The target is TsaE, a tRNA threonylcarbamoyladenosine biosynthesis protein from Bacillota.

Target sequence: MALVWRTRSAGETEEFGRLLATVLLPGDVLCLHGDLGAGKTVLARGIARGLGITGPVTSPTFTLINEYSGRLPLYHMDVYRLDGPGDMADLGYEEYFYGDGVTLVEWAGRIEEVLPSERLDIYLKGFPGEPELREILLIPRGKRYEELVKELSALARAGY

Starting binder: MEVYLVELDDDLTPEQAEKVLDFASRIMEALENGDEEEAEEYFEELLEELREDDDDPYDDMRFRRL

Modelled complex:
């Protein structure tokens, strides 16, 4: 079971991120996929806000990992500049994926082989000619994330 | 913000996920315009595209608004 969300502004994408944050648990790994400008960092900011993080949230393209403290630790990772899964070993990634916080991975497809088999895959797409329109596909991988998606669908039915 | 449930028995590959997103926009726009026939045509095209990558795992696939 998967969900497709449609947002019509960066504000709505951020609001979706806030909603998603309400159903996150320690150890959750969210993998963000999409082209440059698709809204991955806007979504990440929304998630951070939903976790009570109020400071700037920027893409960690050069720092590789930004860490934040909210209701849960938030580990925001961007692997765009890595050559592949082999470069992950120097990063100490297991500490994040299997730790006590929420890990957001931008450009996760570049490291597919080291991603947890159980995770939430999130695909974002923008549209030419409609610069603020986004579609966001949530694919649960594993029982935890199937439960997460069911909880989100219940919230949507309740009128969010 | 609008949400749709995609009901299917199998996981999507990354390539299949991109195809779902490509067609979802067209399906949703057609439905918003009241053009159910156009929405069905886009959905049938999506099913055809998904079958190129797999035998027949998407016969039970459904798109429905929540």
């Amino acid at each position: 079971m998967a969900l497709v969300w449609r947002t019509r502004s960066a504000g709505e994408t951020e609001e979706f991120g806030r909603l998603l944050a309400t159903v996150l648990l320690p150890g959750d790994v969210l993998c963000l996929h999409g082209d440059l400008g698709a809204g991955k960092t806007v979504l990440a900011r929304g998630i951070a806000r939903g976790l009570g993080i109020t400071g700037p949230v920027t893409s960690p393209t050069f720092t590789l990992i930004n860490e934040y403290s909210g209701r849960l630790p938030l580990y925001h990772m961007d692997v765009y500049r890595l050559d592949g899964p082999g470069d992950m070993a120097d990063l100490g990634y297991e500490e994040y994926f299997y730790g006590d916080g929420v890990t957001l991975v931008e450009w996760a497809g570049r490291i597919e082989e080291v991603l947890p088999s159980e995770r939430l895959d999130i695909y974002l797409k923008g549209f030419p000619g409609e610069p603020e329109l986004r579609e966001i596909l949530l694919i649960p991988r594993g029982k935890r994330y199937e439960e997460l998606v069911k909880e989100l669908s219940a919230l949507a039915r309740a009128g969010y | 913000m609008e949400v749709y449930l995609v009901e299917l028995d199998d996981d999507l590959t990354p390539e299949q996920a991109e195809k779902v997103l490509d067609f979802a926009s067209r399906i949703m726009e057609a439905l918003e315009n009241g053009d159910e026939e156009e929405a069905e045509e886009y959905f049938e095209e999506l099913l055809e595209e998904l079958r190129e990558d797999d035998d027949d795992p998407y016969d039970d696939m459904r798109f429905r608004r929540l």

Every structure and every outcome described here is a computed prediction; nothing has been measured at the bench.

## Step 1: V6I, P14R

In the V6I, P14R variant, the bond with the target is predicted to be stronger than in the starting design, our first reference. Binder position 6 lies in the first strand, where V6 pairs backbone to backbone with target A2 and packs against it. I6 keeps both contacts and also reaches target V4. At the start of the first helix, P14 only grazes target Y123, while R14 packs against it and hydrogen-bonds to target H33. The likely reason is extra reach at both positions, though their shares can't be separated. Both mutations enter the reference.

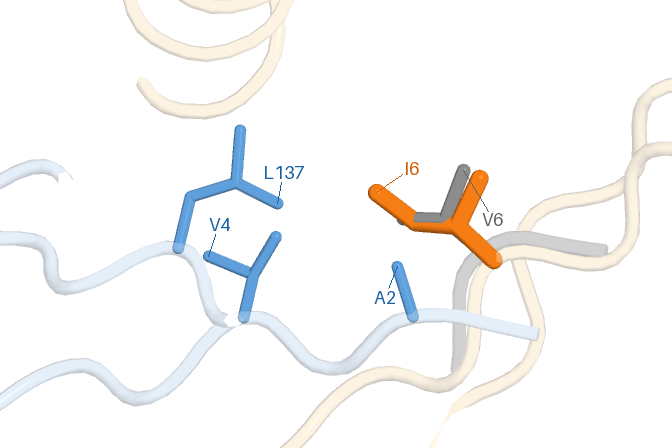
Close-up of V6I with target residues A2, V4 and L137; the old side chain is gray, the new one orange and the target blue. Each close-up shows one of several predicted models, with close polar atoms joined by dashes; a bond that most other predictions lack is treated as absent in the text.

## Step 2: D22E, S25G

Here is the call for D22E together with S25G: predicted binding is flat. Both positions are in the binder's first helix. D22 forms a salt bridge with target K125, and E22 keeps only a slight contact there. S25 packs on target F127, which G25 no longer does, but the backbone hydrogen bonds from position 25 to target R6 and E135 survive. That survival may be why so little changes, since glycine removes a side chain and not the backbone. The reference stays as it was.

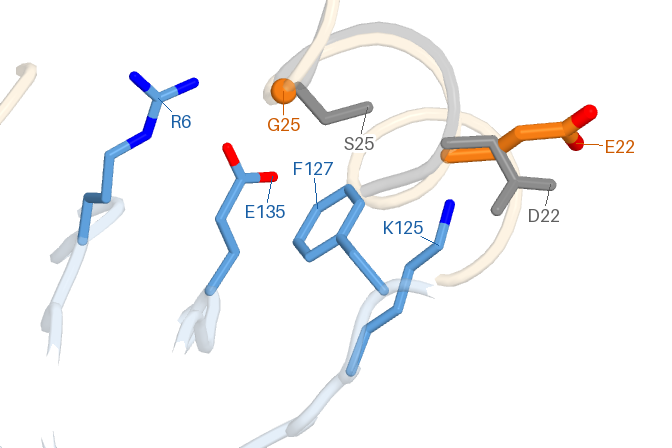
Close-up of S25G and D22E with target residues R6, K125, F127 and E135.

## Step 3: L21A, D22Q, E29H, E32A

The thing to know about L21A, D22Q, E29H and E32A as a set is that it weakens the predicted interaction with the target. All four sit on the first helix. In the reference, L21 packs among target Y123, K125, E135 and L137, D22 pairs with target K125, and E32 pairs with target R6 and R8; E29 has only a light touch on R6. The model gives no reliable placement for the variant, so its new contacts are unknown. A plausible reading is that losing apolar bulk and negative charge together costs binding, with no way to divide the blame. The reference is unchanged.

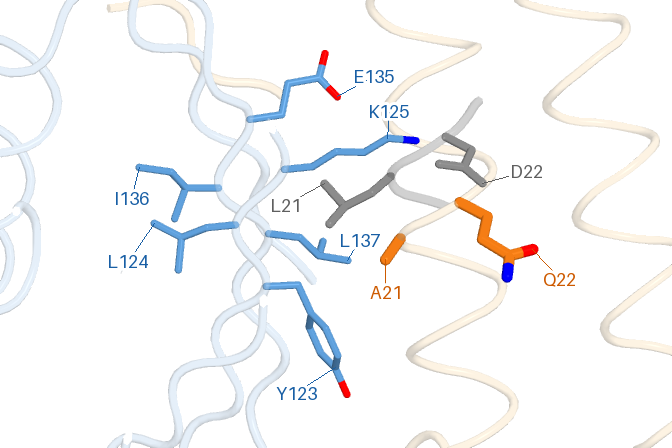
Close-up of L21A and D22Q with target residues Y123, L124, K125, E135, I136 and L137.

## Step 4: E2Q, L8I, L12E, M28D

Swapping in E2Q, L8I, L12E and M28D will, by prediction, leave the binder a much weaker binder of the target. In the reference, strand residue E2 forms salt bridges with target R6 and R8, loop residue L12 packs on target I139, and helix residue M28 packs on target V4 and R6. L8, in a loop, hardly meets target M1. The variant's pose is too uncertain to read. Putting acids where L12 and M28 make apolar contacts, while neutralizing E2, probably hurts, but the set doesn't show which mutation matters most. The reference holds.

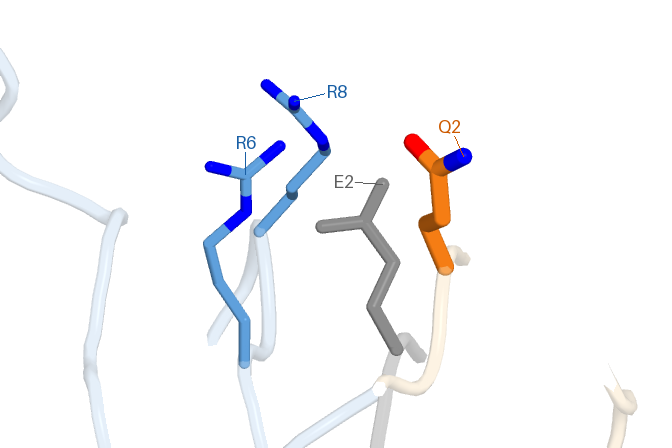
Close-up of E2Q with target residues R6 and R8.

## Step 5: E2N, M28L

In the E2N, M28L variant, the bond with the target is predicted to be weaker than in the reference. N2 has no charge to offer target R6 and R8, the partners of E2. L28 is still apolar, but has a different shape from M28, which packs on target V4 and R6. Without a dependable pose, the new contacts can't be compared. Lost charge at position 2 may contribute; the pair leaves that open. Neither mutation is kept.

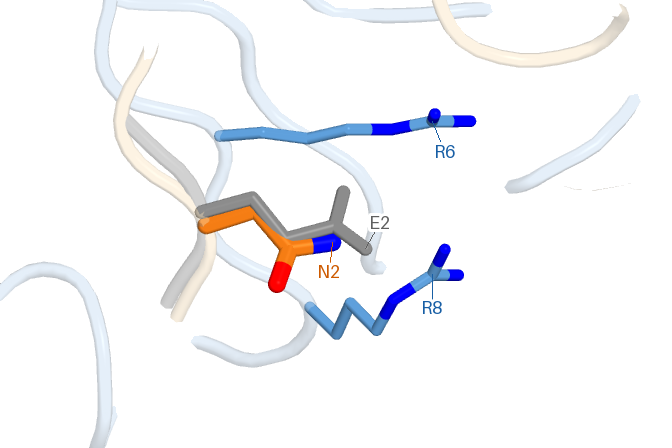
Close-up of E2N with target residues R6 and R8.

## Step 6: I6F, R14Y, L21F, L66Q

Here is the call for I6F, R14Y, L21F and L66Q: predicted binding is down. The set touches the first strand (I6, on target A2 and V4), the first helix (R14, at target H33 and Y123; L21, among target Y123, K125, E135 and L137) and the C-terminal loop (L66, on target S153 and R157). The modelled pose can't be trusted, so the contacts don't say what fails. One candidate is L66Q, which puts a polar group in place of an apolar one. The reference remains.

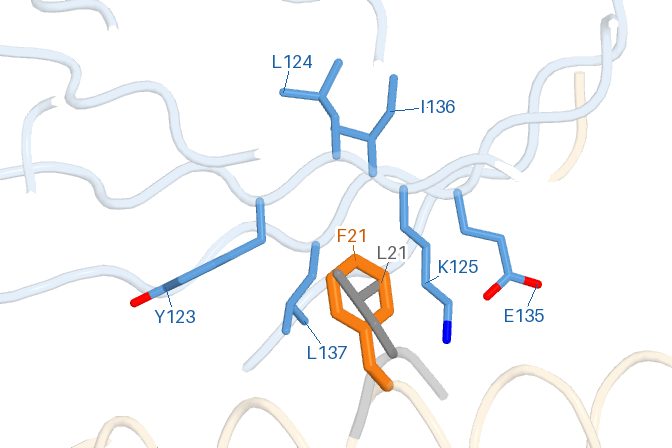
Close-up of L21F with target residues Y123, L124, K125, E135, I136 and L137.

## Step 7: L21F

The thing to know about L21F on its own is that it strengthens the predicted interaction with the target. F21 keeps every packing partner of L21 (target Y123, K125, E135 and L137), adds target L124 and I136, and gains a backbone hydrogen bond to target K125. Some neighboring contacts go, including L12 on target I139 and V20 on target L137. A larger, flat apolar ring probably fills this patch better. Since F21 helps alone, the loss in step 6 more likely traces to its companions. F21 joins the reference.

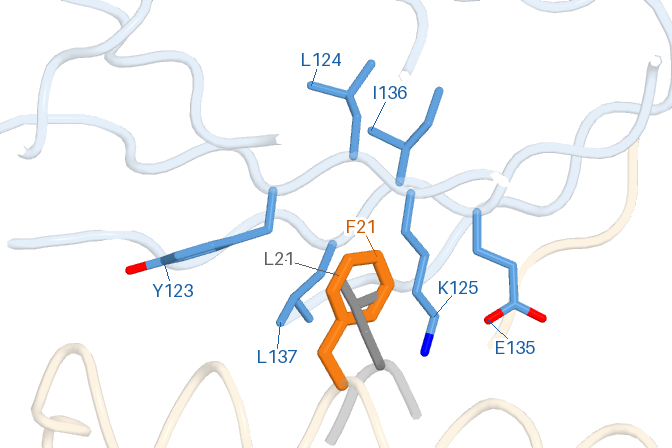
Close-up of L21F with target residues Y123, L124, K125, E135, I136 and L137.

## Step 8: L8Y, R14D, E29D

Swapping in L8Y, R14D and E29D will, by prediction, leave the binder a much stronger binder of the target. L8 barely meets target M1 and A2; Y8 packs on both. R14 now has only loose contacts, among them target R141, a like charge. D14 forms a salt bridge with R141 and a hydrogen bond to target Y123, although target E112 and D121 are acids close by. D29 keeps the salt bridge that E29 makes with target R6. Better charge matching at position 14 and more contact at position 8 are likely contributors, not separable here. All three mutations are carried forward.

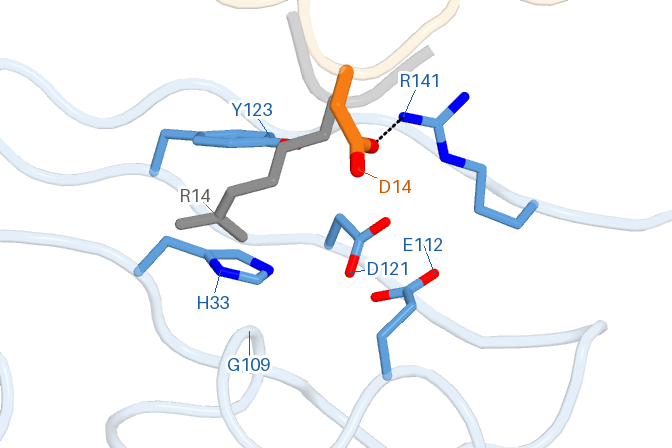
Close-up of R14D with target residues H33, G109, E112, D121, Y123 and R141.

## Step 9: A24E

In the A24E variant, the bond with the target is predicted to be far weaker than in the reference. A24, on the first helix, only brushes target V4. E24 packs on V4 and even forms a salt bridge with target K125, yet it also brings a negative charge close to target E135. Nearby, F21 loses target I136 and S25 loses its hydrogen bond to E135. The likely lesson is that a new salt bridge doesn't pay for like-charge repulsion and disturbed neighbors. A24 stays.

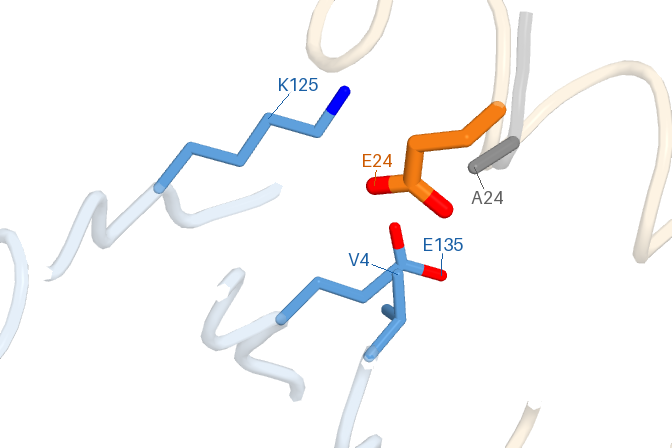
Close-up of A24E with target residues V4, K125 and E135.

## Step 10: M1L, E7D, D14Q, F21Y

Here is the call for M1L, E7D, D14Q and F21Y: predicted binding is far down. Binder M1 packs on target W5, T7, E12, E15, F16 and Y160; L1 retains only W5. Q14 keeps the hydrogen bond to target Y123 but not the salt bridge with target R141. Y21 loses target E135 and I136, while its side chain hydrogen-bonds to the backbone of target L124 and K125. E7D changes little. The shrunken contact at position 1 is a reasonable suspect, but so are positions 14 and 21. The reference is kept.

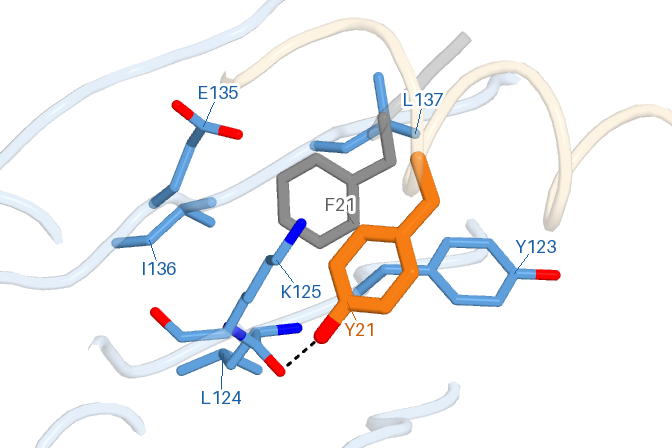
Close-up of F21Y with target residues Y123, L124, K125, E135, I136 and L137.

## Step 11: L5T, Y8F, M28Q

The thing to know about L5T, Y8F and M28Q together is that the set greatly weakens the predicted interaction with the target. In the reference, strand residue L5 packs on target M1 and L3, Y8 on target M1 and A2, and M28 on target V4 and R6. The variant has no pose firm enough to show what replaces these contacts. Added polarity at positions 5 and 28 may be part of the cause. None of the three is adopted.

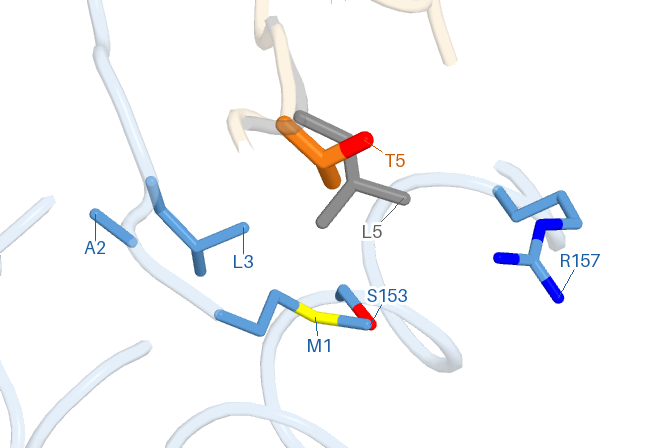
Close-up of L5T with target residues M1, A2, L3, S153 and R157.

## Step 12: E2D, Y8F, D29E, L66M

Swapping in E2D, Y8F, D29E and L66M will, by prediction, leave the binder a much weaker binder of the target. Yet most contacts persist: D2 still pairs with target R6 through the backbone and with target R8 through charge, F8 still packs on target M1 and A2, and M66 still packs on target S153 and R157. The visible losses are the salt bridge from position 29 to target R6, now just a slight contact, and binder M1's packing on target Y160. These seem too small to explain so large a drop. The reference stands.

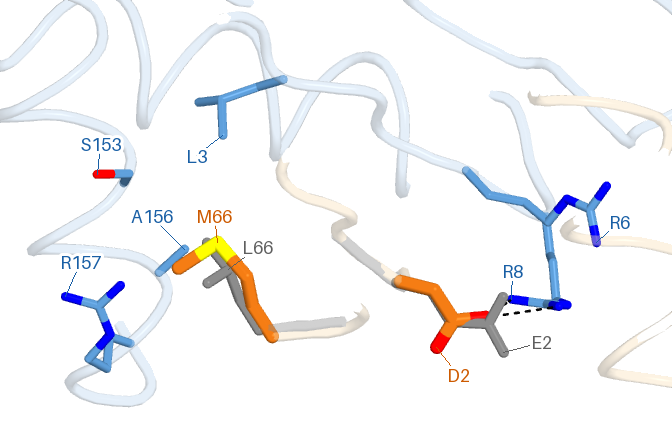
Close-up of E2D and L66M with target residues L3, R6, R8, S153, A156 and R157.

## Step 13: L5A

In the L5A variant, the bond with the target is predicted to be about as strong as in the reference. A5 gives up the packing of L5 on target L3 but keeps contact with target M1. The leucine's extra bulk apparently earns little here. The reference keeps L5 for now.

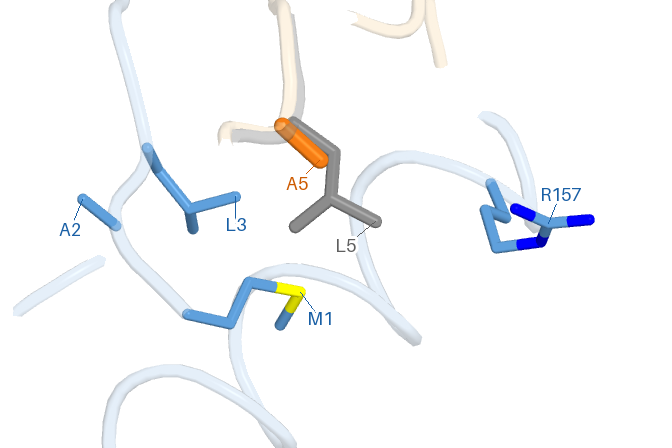
Close-up of L5A with target residues M1, A2, L3 and R157.

## Step 14: M1L, Y4F, E32S, R64K

Here is the call for M1L, Y4F, E32S and R64K: predicted binding is far down. L1 keeps target W5, T7 and E12 but loses E15, F16 and Y160. S32 can't replace the salt bridges of E32 with target R6 and R8. F4 retains the backbone pairing with target V4, and K64 drops away from target R157, a like charge for R64. Lost packing at position 1 and lost charge at 32 are the likeliest causes, unresolved between them. The reference doesn't move.

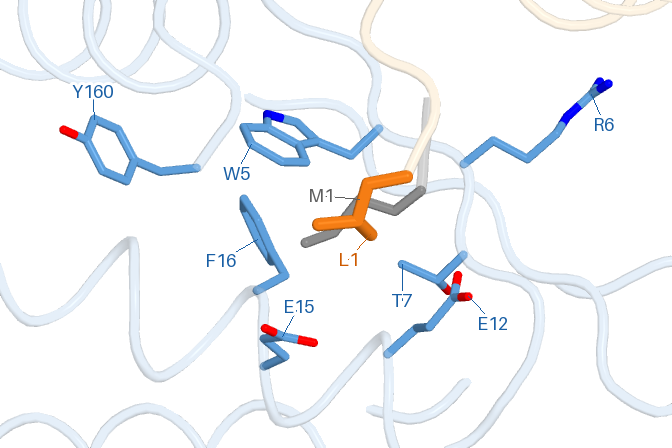
Close-up of M1L with target residues W5, R6, T7, E12, E15, F16 and Y160.

## Step 15: L12M

The thing to know about L12M is that it leaves the predicted interaction with the target about where it was. In the reference, position 12 meets the target through a backbone hydrogen bond to R141, and M12 makes the same one. One apolar side chain replaces another, so little change is unsurprising. L12 is retained.

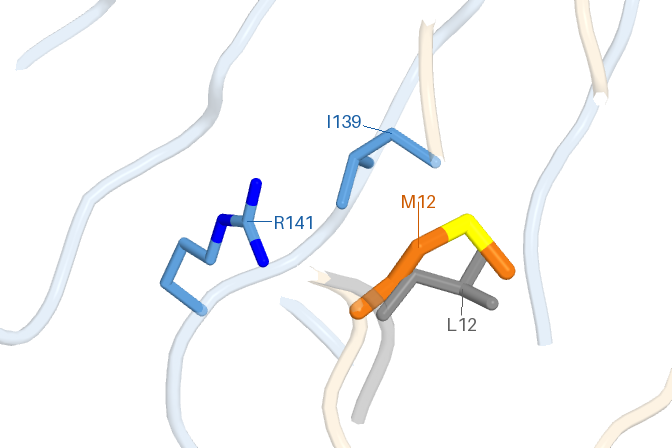
Close-up of L12M with target residues I139 and R141.

## Step 16: E2D, Y4E, I6H, Y8N

Swapping in E2D, Y4E, I6H and Y8N will, by prediction, leave the binder a much weaker binder of the target. The mutations run along the first strand and into the loop after it. In the reference, residues 2, 4 and 6 pair through their backbones with target R6, V4 and A2; I6 also packs on A2 and V4, and Y8 on target M1 and A2. No trustworthy pose shows what remains. More polar side chains at 6 and 8 probably suit this apolar stretch poorly, though the four effects are tangled. The reference is untouched.

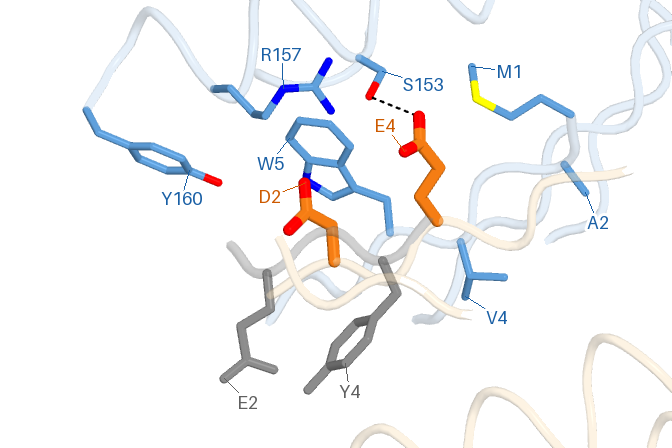
Close-up of E2D and Y4E with target residues M1, A2, V4, W5, S153, R157 and Y160.

## Step 17: F21Y

In the F21Y variant, the bond with the target is predicted to be far weaker than in the reference. Y21 still packs on target Y123, L124, K125 and L137, and its side chain gains hydrogen bonds to the backbone of L124 and K125. It loses target E135 and I136, however, and A17 loses target Y123 and I139. The added hydroxyl probably fits poorly in a patch that favors a purely apolar ring. Alone, this mutation is enough for a large predicted loss, so it may well have driven step 10 too. F21 stays.

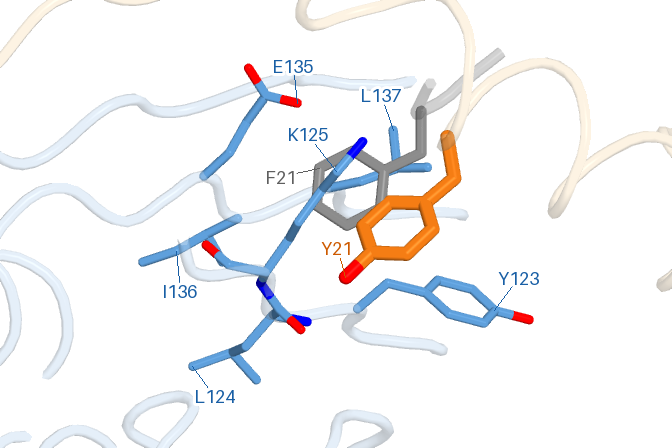
Close-up of F21Y with target residues Y123, L124, K125, E135, I136 and L137.

## Step 18: E2T, L5A, E18R, D22E

Here is the call for E2T, L5A, E18R and D22E: predicted binding is up. T2 keeps the backbone pairing with target R6 but gives up the salt bridge with target R8. On the first helix, E18 has no lasting contact, whereas R18 packs on target Y123. E22, like D22, only skims target K125. D14 loses its salt bridge with target R141, but also its closeness to the acids E112 and D121. R18's new contact may help; L5A was neutral alone, so it's an unlikely source by itself. All four mutations enter the reference.

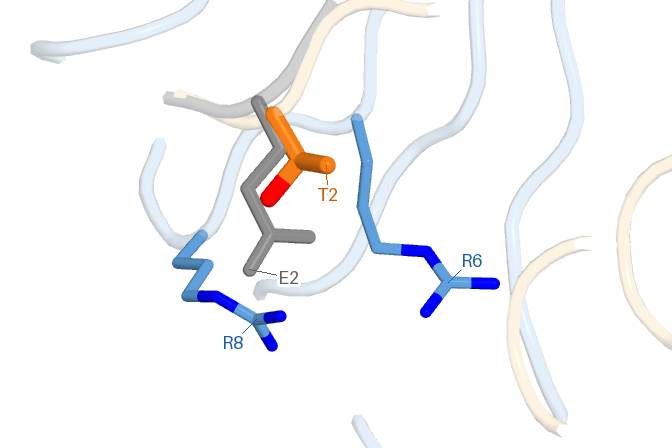
Close-up of E2T with target residues R6 and R8.

## Step 19: T2F

The thing to know about T2F is that it greatly weakens the predicted interaction with the target. F2 keeps the backbone pairing with target R6, and Y4 and A24 even gain packing on target V4. Against that, V3 loses target A156 and I6 loses V4. The bulk of the ring may disturb its strand neighbors, but the contacts alone don't account for so large a drop. T2 is retained.

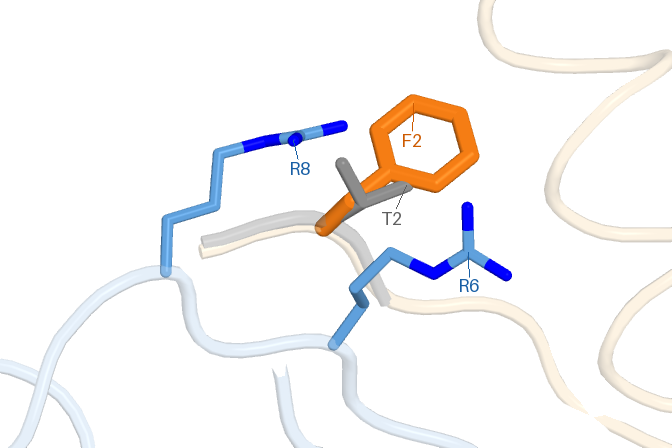
Close-up of T2F with target residues R6 and R8.

## The design that stands

The best design overall is the one from step 18, predicted to bind far more strongly than the starting design.

Final binder: MTVYAIEYDDDLTDEQARKVFEFASRIMDALENGDEEEAEEYFEELLEELREDDDDPYDDMRFRRL

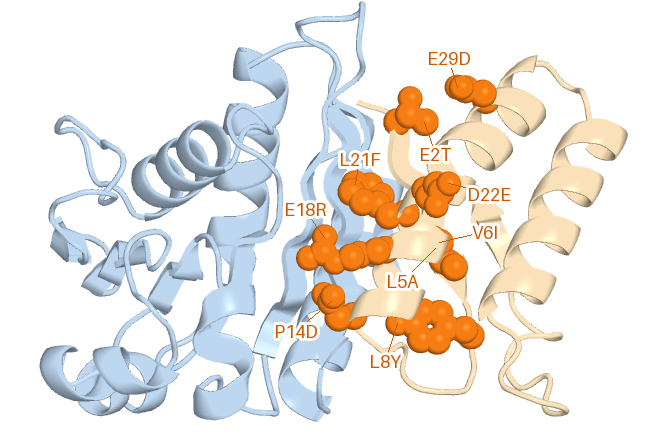
The whole final complex, with the target pale blue, the binder pale orange, and the side chains that differ from the start shown as orange spheres.

## What this target wants from a binder

The predictions favor a first strand that pairs with target residues 2 to 6 through its backbone, and a first helix that sets an aromatic ring among target Y123, L124, K125, E135, I136 and L137.

Position 21 gives the clearest lesson: phenylalanine beats leucine, and tyrosine alone is much worse. Position 24 should stay small, since glutamate there is costly despite its salt bridge. At position 2, threonine belongs to the best design and phenylalanine alone is strongly disfavored; the acid in the starting design isn't essential. Position 5 accepts alanine in place of leucine, and position 12 accepts methionine.

Other lessons are less certain because mutations came together. Isoleucine at 6, tyrosine at 8 and aspartate at 14 and 29 all arrived in improving sets. Methionine at 1 and 28 and leucine at 66 are best left alone, since every set that replaced them was predicted to bind worse. An acid at 32, facing target R6 and R8, also looks worth keeping.

Above all, the predictions warn against counting contacts gained. A new salt bridge or hydrogen bond can accompany a large loss when it brings like charges together or disturbs good packing nearby.